Scientist: The target is the capsid protein from Leuconostoc, possibly just one domain of it: MLDNPDESFLIHQIEVSKSELNDYDTQVYLESETIANVRVDEREVYSGSGSQRQNVANATIYIYAFNQPGRVIDDTWLDAKVTFHGKAYLVKSINTYSQVGVDETYSWELGVI

The starting design is this minibinder: SSDDDRRERIIRRLARQFAKVIREQGGFTEEIRQHIMHPLKFYAFLFDDFDDMVERFMSLLQEALSSDQ

Modelled complex:
């Protein structure tokens, strides 16, 4: 089993508003939820090689299951609005990591733009 | 400096942890390969050069796997 990360680096707080379409096919945001004890790394991420590298995220959000009891993060979080330090981002990717050797969630990485 | 000591302790701990997990799983499994970069990316903000961090981690992992258990 993998050990938990150093909790001294899980000191950030984010506001998350999930996105959905209303009856008129207009995007609306649901009521925000505050999620504490996460890590926000506001560094640009690129994908691809050579002259065609593309920016795929402007920040990465690390969320660990051990300090998020009952948390479920799945594809319903795509296009959610994330606010951190007064800046708004959109969730564009979700990487879910299972624990090694047991059938439990270890962490989620959110790529946001 | 004390920052260099902290960075070295983090990488050594990660390398020892992955060595332990590799031994417990009976080898360098695909599950382990898919997870190995995740904690390195998490700690990357402490390091000046990510490629150097990865190189140091791999060296320490090899050392830990080559020791007597």
């Amino acid at each position: 089993m993998l050990d938990n990360p150093d909790e001294s680096f899980l000191i950030h707080q984010i506001e998350v508003s999930k996105s959905e379409l209303n009856d008129y096919d207009t995007q609306v945001y649901l009521e925000s939820e505050t999620i504490a004890n996460v890590r926000v790394d506001e560094r640009e991420v690129y994908s691809g090689s050579g002259s065609q590298r593309q920016n795929v995220a402007n920040a990465t959000i690390y969320i660990y299951a051990f300090n998020q009891p009952g948390r479920v993060i799945d594809d319903t979080w795509l296009d959610a609005k994330v606010t951190f330090h007064g800046k708004a981002y959109l969730v564009k990717s979700i990487n879910t990591y299972s624990q090694v050797g047991v059938d439990e969630t270890y962490s989620w990485e959110l790529g946001v733009i | 400096s004390s920052d260099d000591d902290r960075r070295e302790r983090i990488i050594r701990r990660l390398a020892r942890q992955f060595a332990k997990v590799i031994r417990e799983q009976g080898g360098f499994t695909e599950e382990i390969r898919q997870h190995i970069m995740h904690p390195l990316k998490f700690y990357a903000f402490l390091f000046d050069d990510f490629d150097d961090m990865v190189e140091r981690f791999m060296s320490l992992l090899q050392e830990a796997l080559s020791s007597d258990q």

Every structure and every gain or loss in binding discussed here comes from computation, with no measurement to confirm it.

The first candidate is I10L/E31M/F42L. Binder I10 has no lasting target contact, E31 rests against target V100, and F42 sits among target P5, F9, L10, R39, Y62 and Y64. How does it fare?

Colleague: It ranks far worse, and no reliable bound arrangement emerges. Leucine is smaller than phenylalanine and may underfill that largely hydrophobic pocket, but three simultaneous edits leave the cause open.

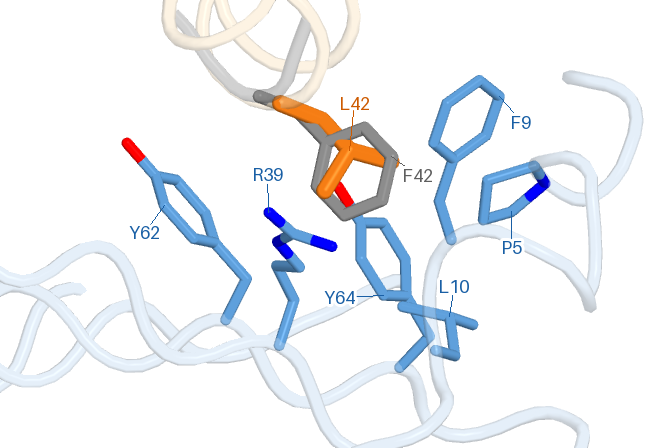
Binder edit F42L among target P5, F9, L10, R39, Y62 and Y64, with the old side chain gray, the new one orange and target residues blue. In every panel, a dashed line is a polar contact in that particular model; the description keeps to bonds found in a majority of the models.

Scientist: What about Q25T/H38Y? Binder Q25 touches target V100. Binder H38 lies against target Y62, Y97, Y106 and E109, and hydrogen-bonds to Y64, S107 and E109.

Colleague: This is predicted to bind much more weakly, with no convincing placement on the target. Tyrosine is longer than histidine and lacks its ring nitrogens, so it probably cannot reproduce those hydrogen bonds. Q25T may contribute too.

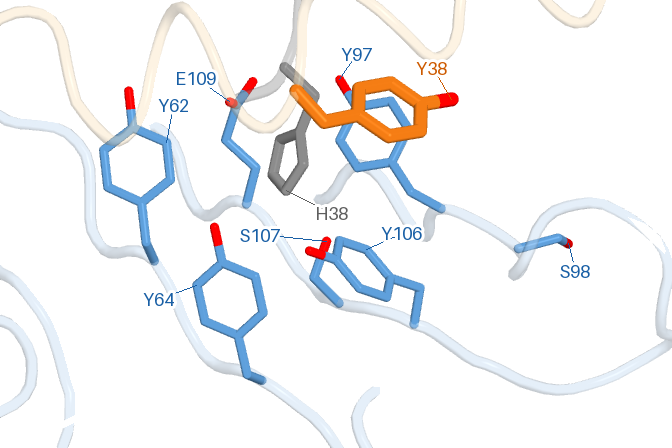
Binder edit H38Y with target Y62, Y64, Y97, S98, Y106, S107 and E109.

Scientist: Then take Q17Y/H38L/F45Y. Besides H38, it replaces binder Q17, which contacts target L2 and D3, and binder F45, which leans on target F9 and R39.

Colleague: The modelled interface deteriorates sharply, and the binder's position becomes uncertain. A leucine side chain cannot hydrogen-bond at all. Both H38 replacements fit the idea that this site needs a compact polar ring, though neither comes alone.

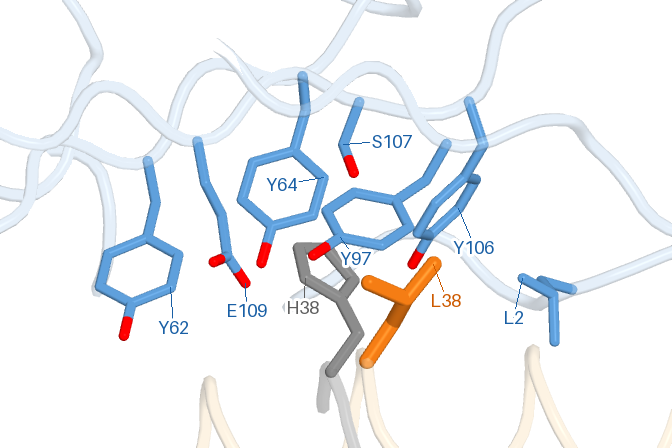
Binder edit H38L with target L2, Y62, Y64, Y97, Y106, S107 and E109.

Scientist: And E31M/F42H? Again these are the binder's glutamate beside target V100 and its phenylalanine in the pocket.

Colleague: It ranks far worse, without a dependable model of the complex. Histidine keeps a ring but is smaller and more polar, which may suit the pocket poorly. E31M accompanies both F42 edits so far, so their effects cannot be separated.

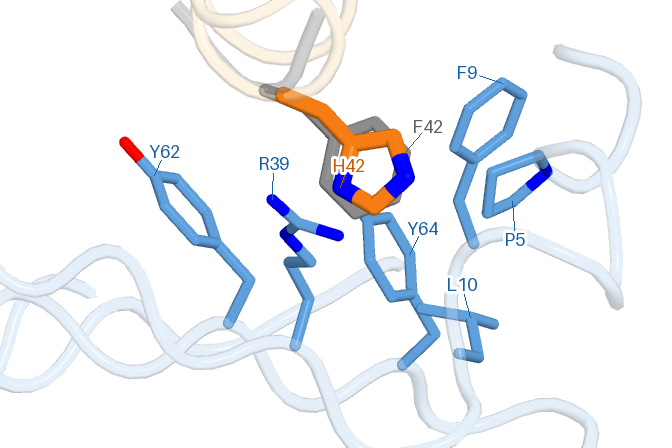
Binder edit F42H with target P5, F9, L10, R39, Y62 and Y64.

Scientist: How does Q17R/Q25A do? Both are binder glutamines in the first helix, Q17 meeting target L2 and D3, and Q25 meeting target V100.

Colleague: The pair is predicted to destabilize the complex. Binder R17 forms a salt bridge with target D3, as does binder R13, but position 17 leaves L2 and A25 no longer reaches V100. Binder Y43 also loses its contact and backbone hydrogen bond with target D6. The added charge pairs apparently do not repay those losses.

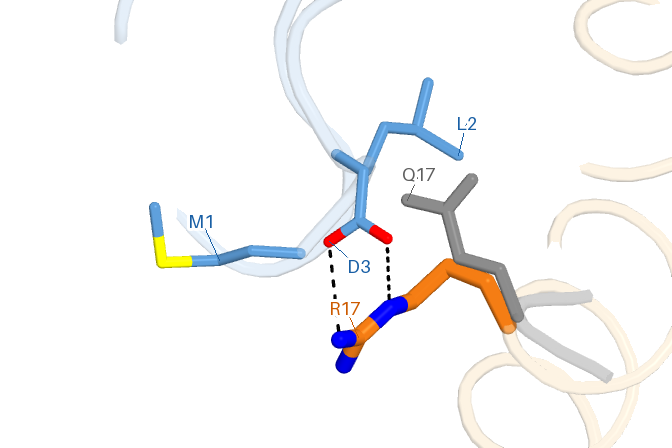
Binder edit Q17R with target M1, L2 and D3.

Scientist: Consider Q25E/K41F/L46M. Binder Q25 touches target V100, and L46 touches target F9. Binder K41 has a salt bridge to target E109 and a hydrogen bond from its own backbone to target Y62.

Colleague: Weaker binding is predicted. E25 and M46 keep their partners, and binder I10 gains contact with target F9, but F41 only grazes Y62, and binder Y43 rests less closely against target D6. Losing both polar links at position 41 is the likeliest cost.

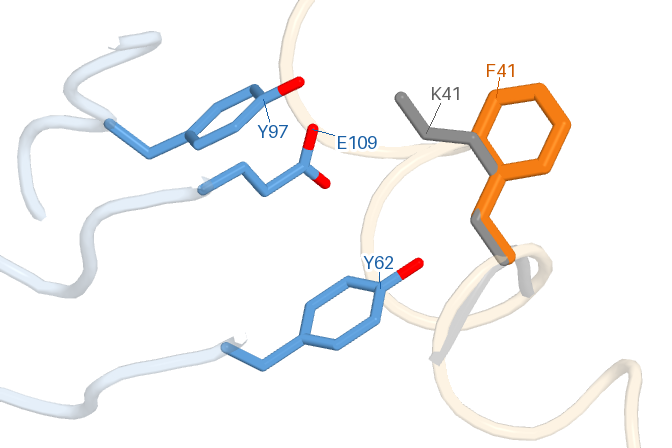
Binder edit K41F with target Y62, Y97 and E109.

Scientist: What happens with K41R alone, replacing that same lysine linked to target Y62 and E109?

Colleague: It is predicted to bind more tightly and becomes the reference. Binder R41 keeps both links, lies against Y62 and adds a hydrogen bond to target Y97. Arginine's broad, flat guanidinium group offers more hydrogen-bond donors, which likely lets it serve the glutamate and a tyrosine together.

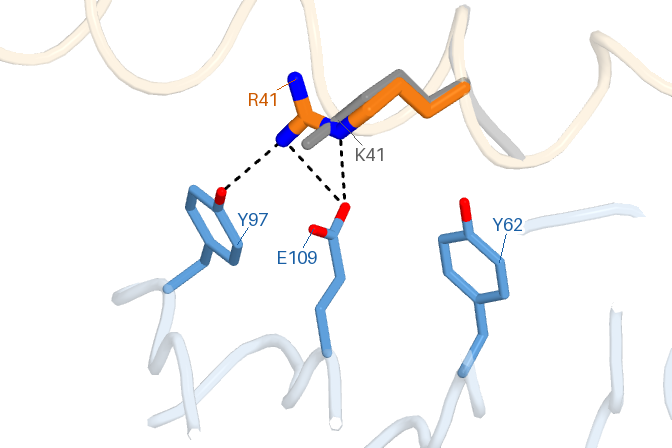
Binder edit K41R with target Y62, Y97 and E109.

Scientist: On that reference, what does R13H do? Binder R13 only brushes target D3 and N4.

Colleague: The ranking is essentially unchanged, so the reference stays. Binder H13 hydrogen-bonds to D3, while binder H35 loses touch with target L2. The gain and loss may cancel, or this peripheral position may matter little.

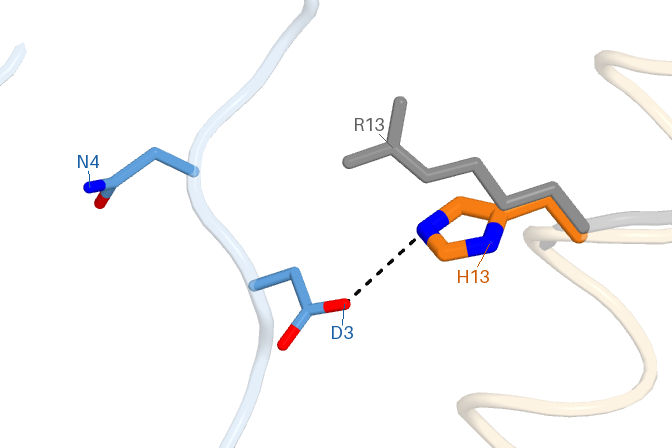
Binder edit R13H with target D3 and N4.

Scientist: Another candidate is R6L/F42Q. Binder R6 lies against target F9, which also lines the pocket holding binder F42.

Colleague: A large destabilization of the complex is predicted, and no trustworthy binding mode remains. Glutamine puts a flexible polar amide where an aromatic ring meets mostly hydrophobic surfaces. That is a plausible cause, although R6L alters a contact with F9 as well.

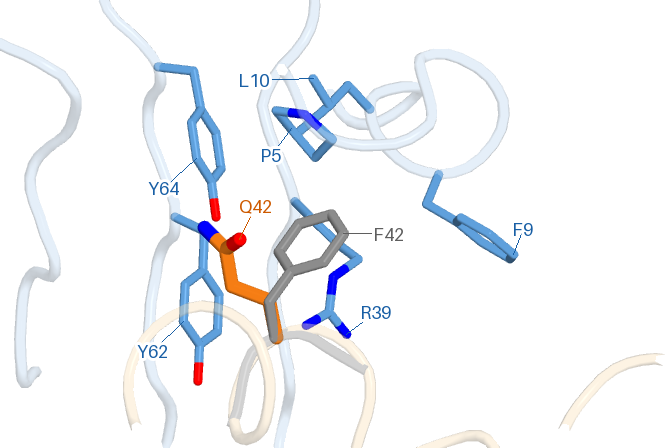
Binder edit F42Q, overlaid on the reference pose, with target P5, F9, L10, R39, Y62 and Y64.

Scientist: And R41G? The binder's arginine engages target Y62, Y97 and E109.

Colleague: That ranks worse. Only the backbone hydrogen bond to Y62 survives, since it needs no side chain. Glycine may also loosen the helix. The order of arginine over lysine, with glycine and the phenylalanine candidate also falling short, suggests that a long, positive side chain earns its place here.

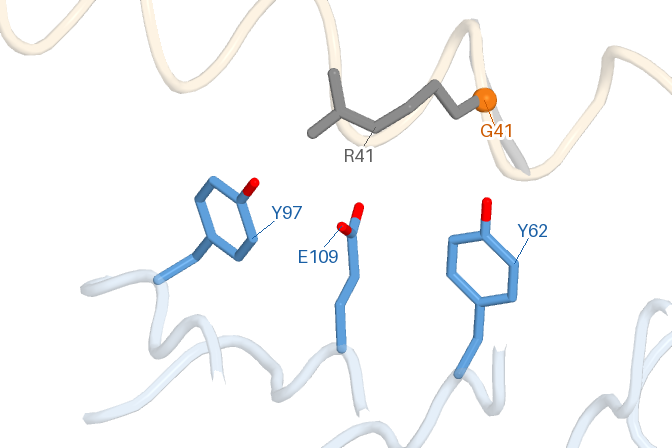
Binder edit R41G with target Y62, Y97 and E109.

Scientist: What of H35N/A44S? Binder H35 contacts target L2, Y97, S98 and V100 and hydrogen-bonds to the S98 backbone. Binder A44 is just within reach of target R43.

Colleague: The modelled interface improves, and both edits enter the reference. N35 keeps the S98 hydrogen bond and the L2 contact, while the S44 hydroxyl offers a partner for R43, and a hydrogen bond forms. Binder I32 now meets target V100, and binder H38 settles against target S107. The smaller asparagine may let the helix sit closer, but either edit could supply the gain.

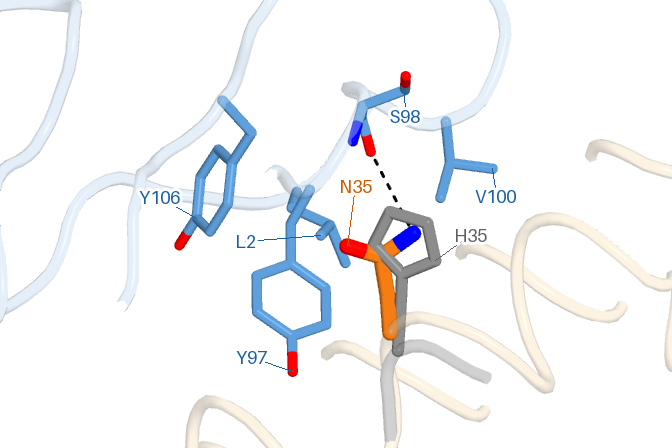
Binder edit H35N with target L2, Y97, S98, V100 and Y106.

Scientist: Take K20R/F45A/L46E. Binder K20 has no persistent target contact, F45 rests on target F9 and R39, and L46 rests on F9.

Colleague: These are predicted to stabilize the complex, and all three are carried forward. Binder R20 makes a salt bridge with target D3 and a hydrogen bond to the target M1 backbone. E46 still touches F9 and pairs with R39. A45 only skims target R39, D41 and R43, while the binder F42 backbone gains a hydrogen bond to R39. Removing the ring may free R39 for polar partners, though no single edit can be credited.

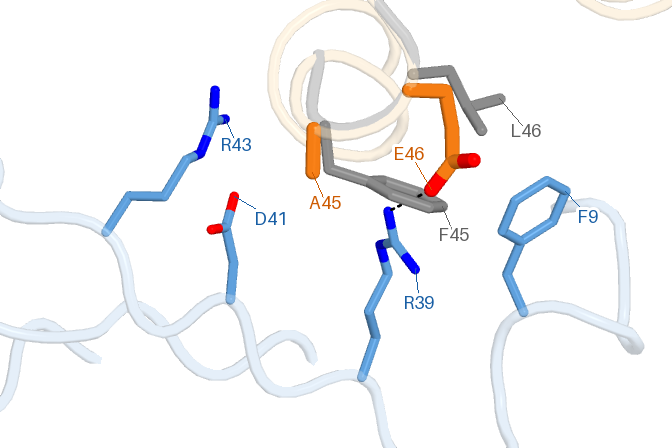
Binder edits F45A and L46E with target F9, R39, D41 and R43.

Scientist: How about E31D, shortening the binder glutamate that lies against target V100?

Colleague: Predicted binding is about the same, and the reference keeps E31. Aspartate holds the V100 contact and adds a hydrogen bond to the target G101 backbone. A bond to a loop may gain little if it merely replaces one with water.

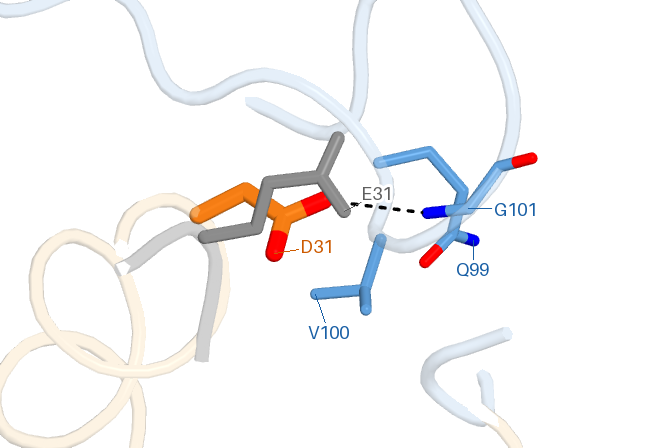
Binder edit E31D with target Q99, V100 and G101.

Scientist: What about E31Q/N35H/F42M? Binder E31 touches target V100, N35 touches target L2 and V100 and bonds to the S98 backbone, and F42 fills its pocket, with its backbone bonded to target R39.

Colleague: This candidate is expected to bind more weakly. Q31 adds a hydrogen bond to the target Q99 backbone, and H35 keeps the S98 bond but trades L2 and V100 for Y97 and S98. M42 retains much of the pocket yet misses target F9 and L10, although binder I10 now reaches F9. Binder H38 loses its links to target Y64 and Y106, and binder Y43 its hydrogen bond to target D6. Methionine may be an incomplete substitute for the ring, but the returning histidine could also shift the helix.

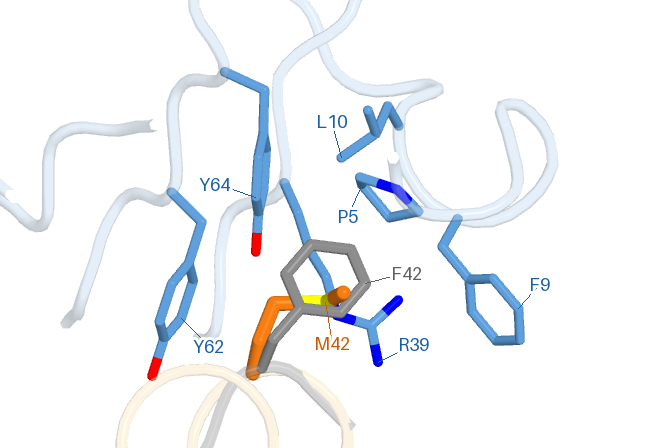
Binder edit F42M with target P5, F9, L10, R39, Y62 and Y64.

Scientist: And R23A/Q34R/M58R? Binder R23 and M58 have no regular target contact, and Q34 only grazes target Y97.

Colleague: It ranks about level with the reference, which stays. A23 and R58 remain out of contact, R34 still only grazes Y97, and binder Y43 loses some contact with target D6. These positions probably contribute too little to the interface to change much.

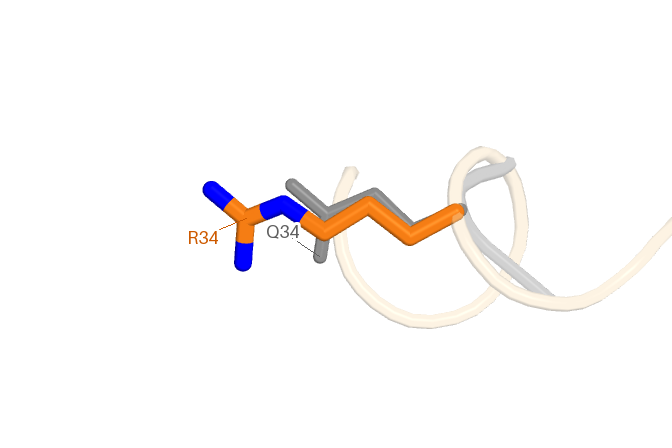
Binder edit Q34R, with no target residue near enough to be drawn.

Scientist: What does F42Q do by itself? In the reference, that binder phenylalanine still contacts target P5, F9, L10, R39, Y62 and Y64.

Colleague: Much weaker binding is predicted, and the binder finds no credible placement. With no accompanying edit, the loss belongs to position 42. The pocket appears to need a large hydrophobic side chain, consistent with the leucine and histidine candidates and the milder decline of the methionine one.

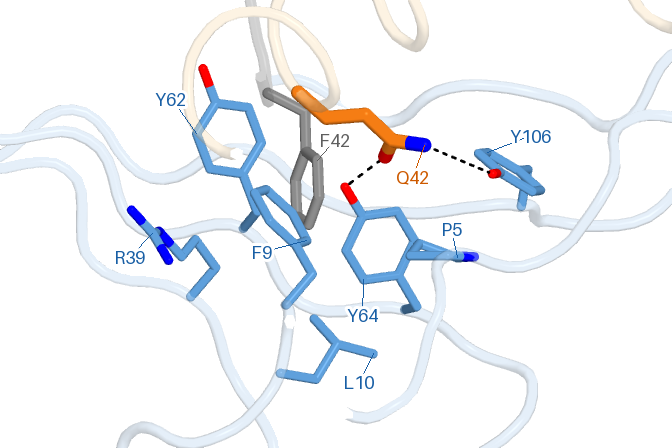
Binder edit F42Q with target P5, F9, L10, R39, Y62, Y64 and Y106.

Scientist: Which design is best overall?

Colleague: The one carrying K20R/H35N/K41R/A44S/F45A/L46E. It ranks far better than the start, and its interface is predicted with confidence: SSDDDRRERIIRRLARQFARVIREQGGFTEEIRQNIMHPLRFYSAEFDDFDDMVERFMSLLQEALSSDQ

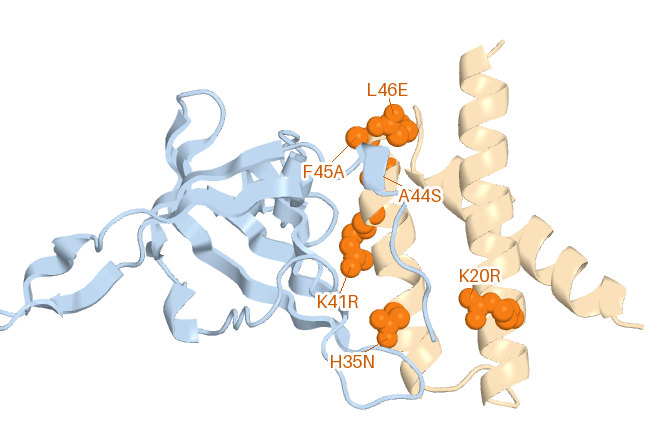
The whole final complex, with the target pale blue, the binder pale orange and side chains that differ from the start shown as orange spheres.

Scientist: So what does this target want from a binder?

Colleague: The predictions favor an interface carried by the binder's second helix, with phenylalanine at 42 in the hydrophobic pocket and arginine at 41 linking target Y62, Y97 and E109. Histidine at 38, bonded to target Y64 and S107, also looks important, though it is never edited alone.

Around that core, they favor groups of edits: asparagine at 35 for the target S98 backbone with serine at 44 for target R43, and arginine at 20 for target D3 with alanine at 45 and glutamate at 46 beside target R39. The better designs also keep binder Y43 near target D6 and F9, and Q25 against target V100.

They disfavor smaller or polar side chains at 42, loss of the positive charge at 41 and, less certainly, tyrosine or leucine at 38. An extra peripheral hydrogen bond or salt bridge is not enough by itself, especially when existing contacts are given up for it.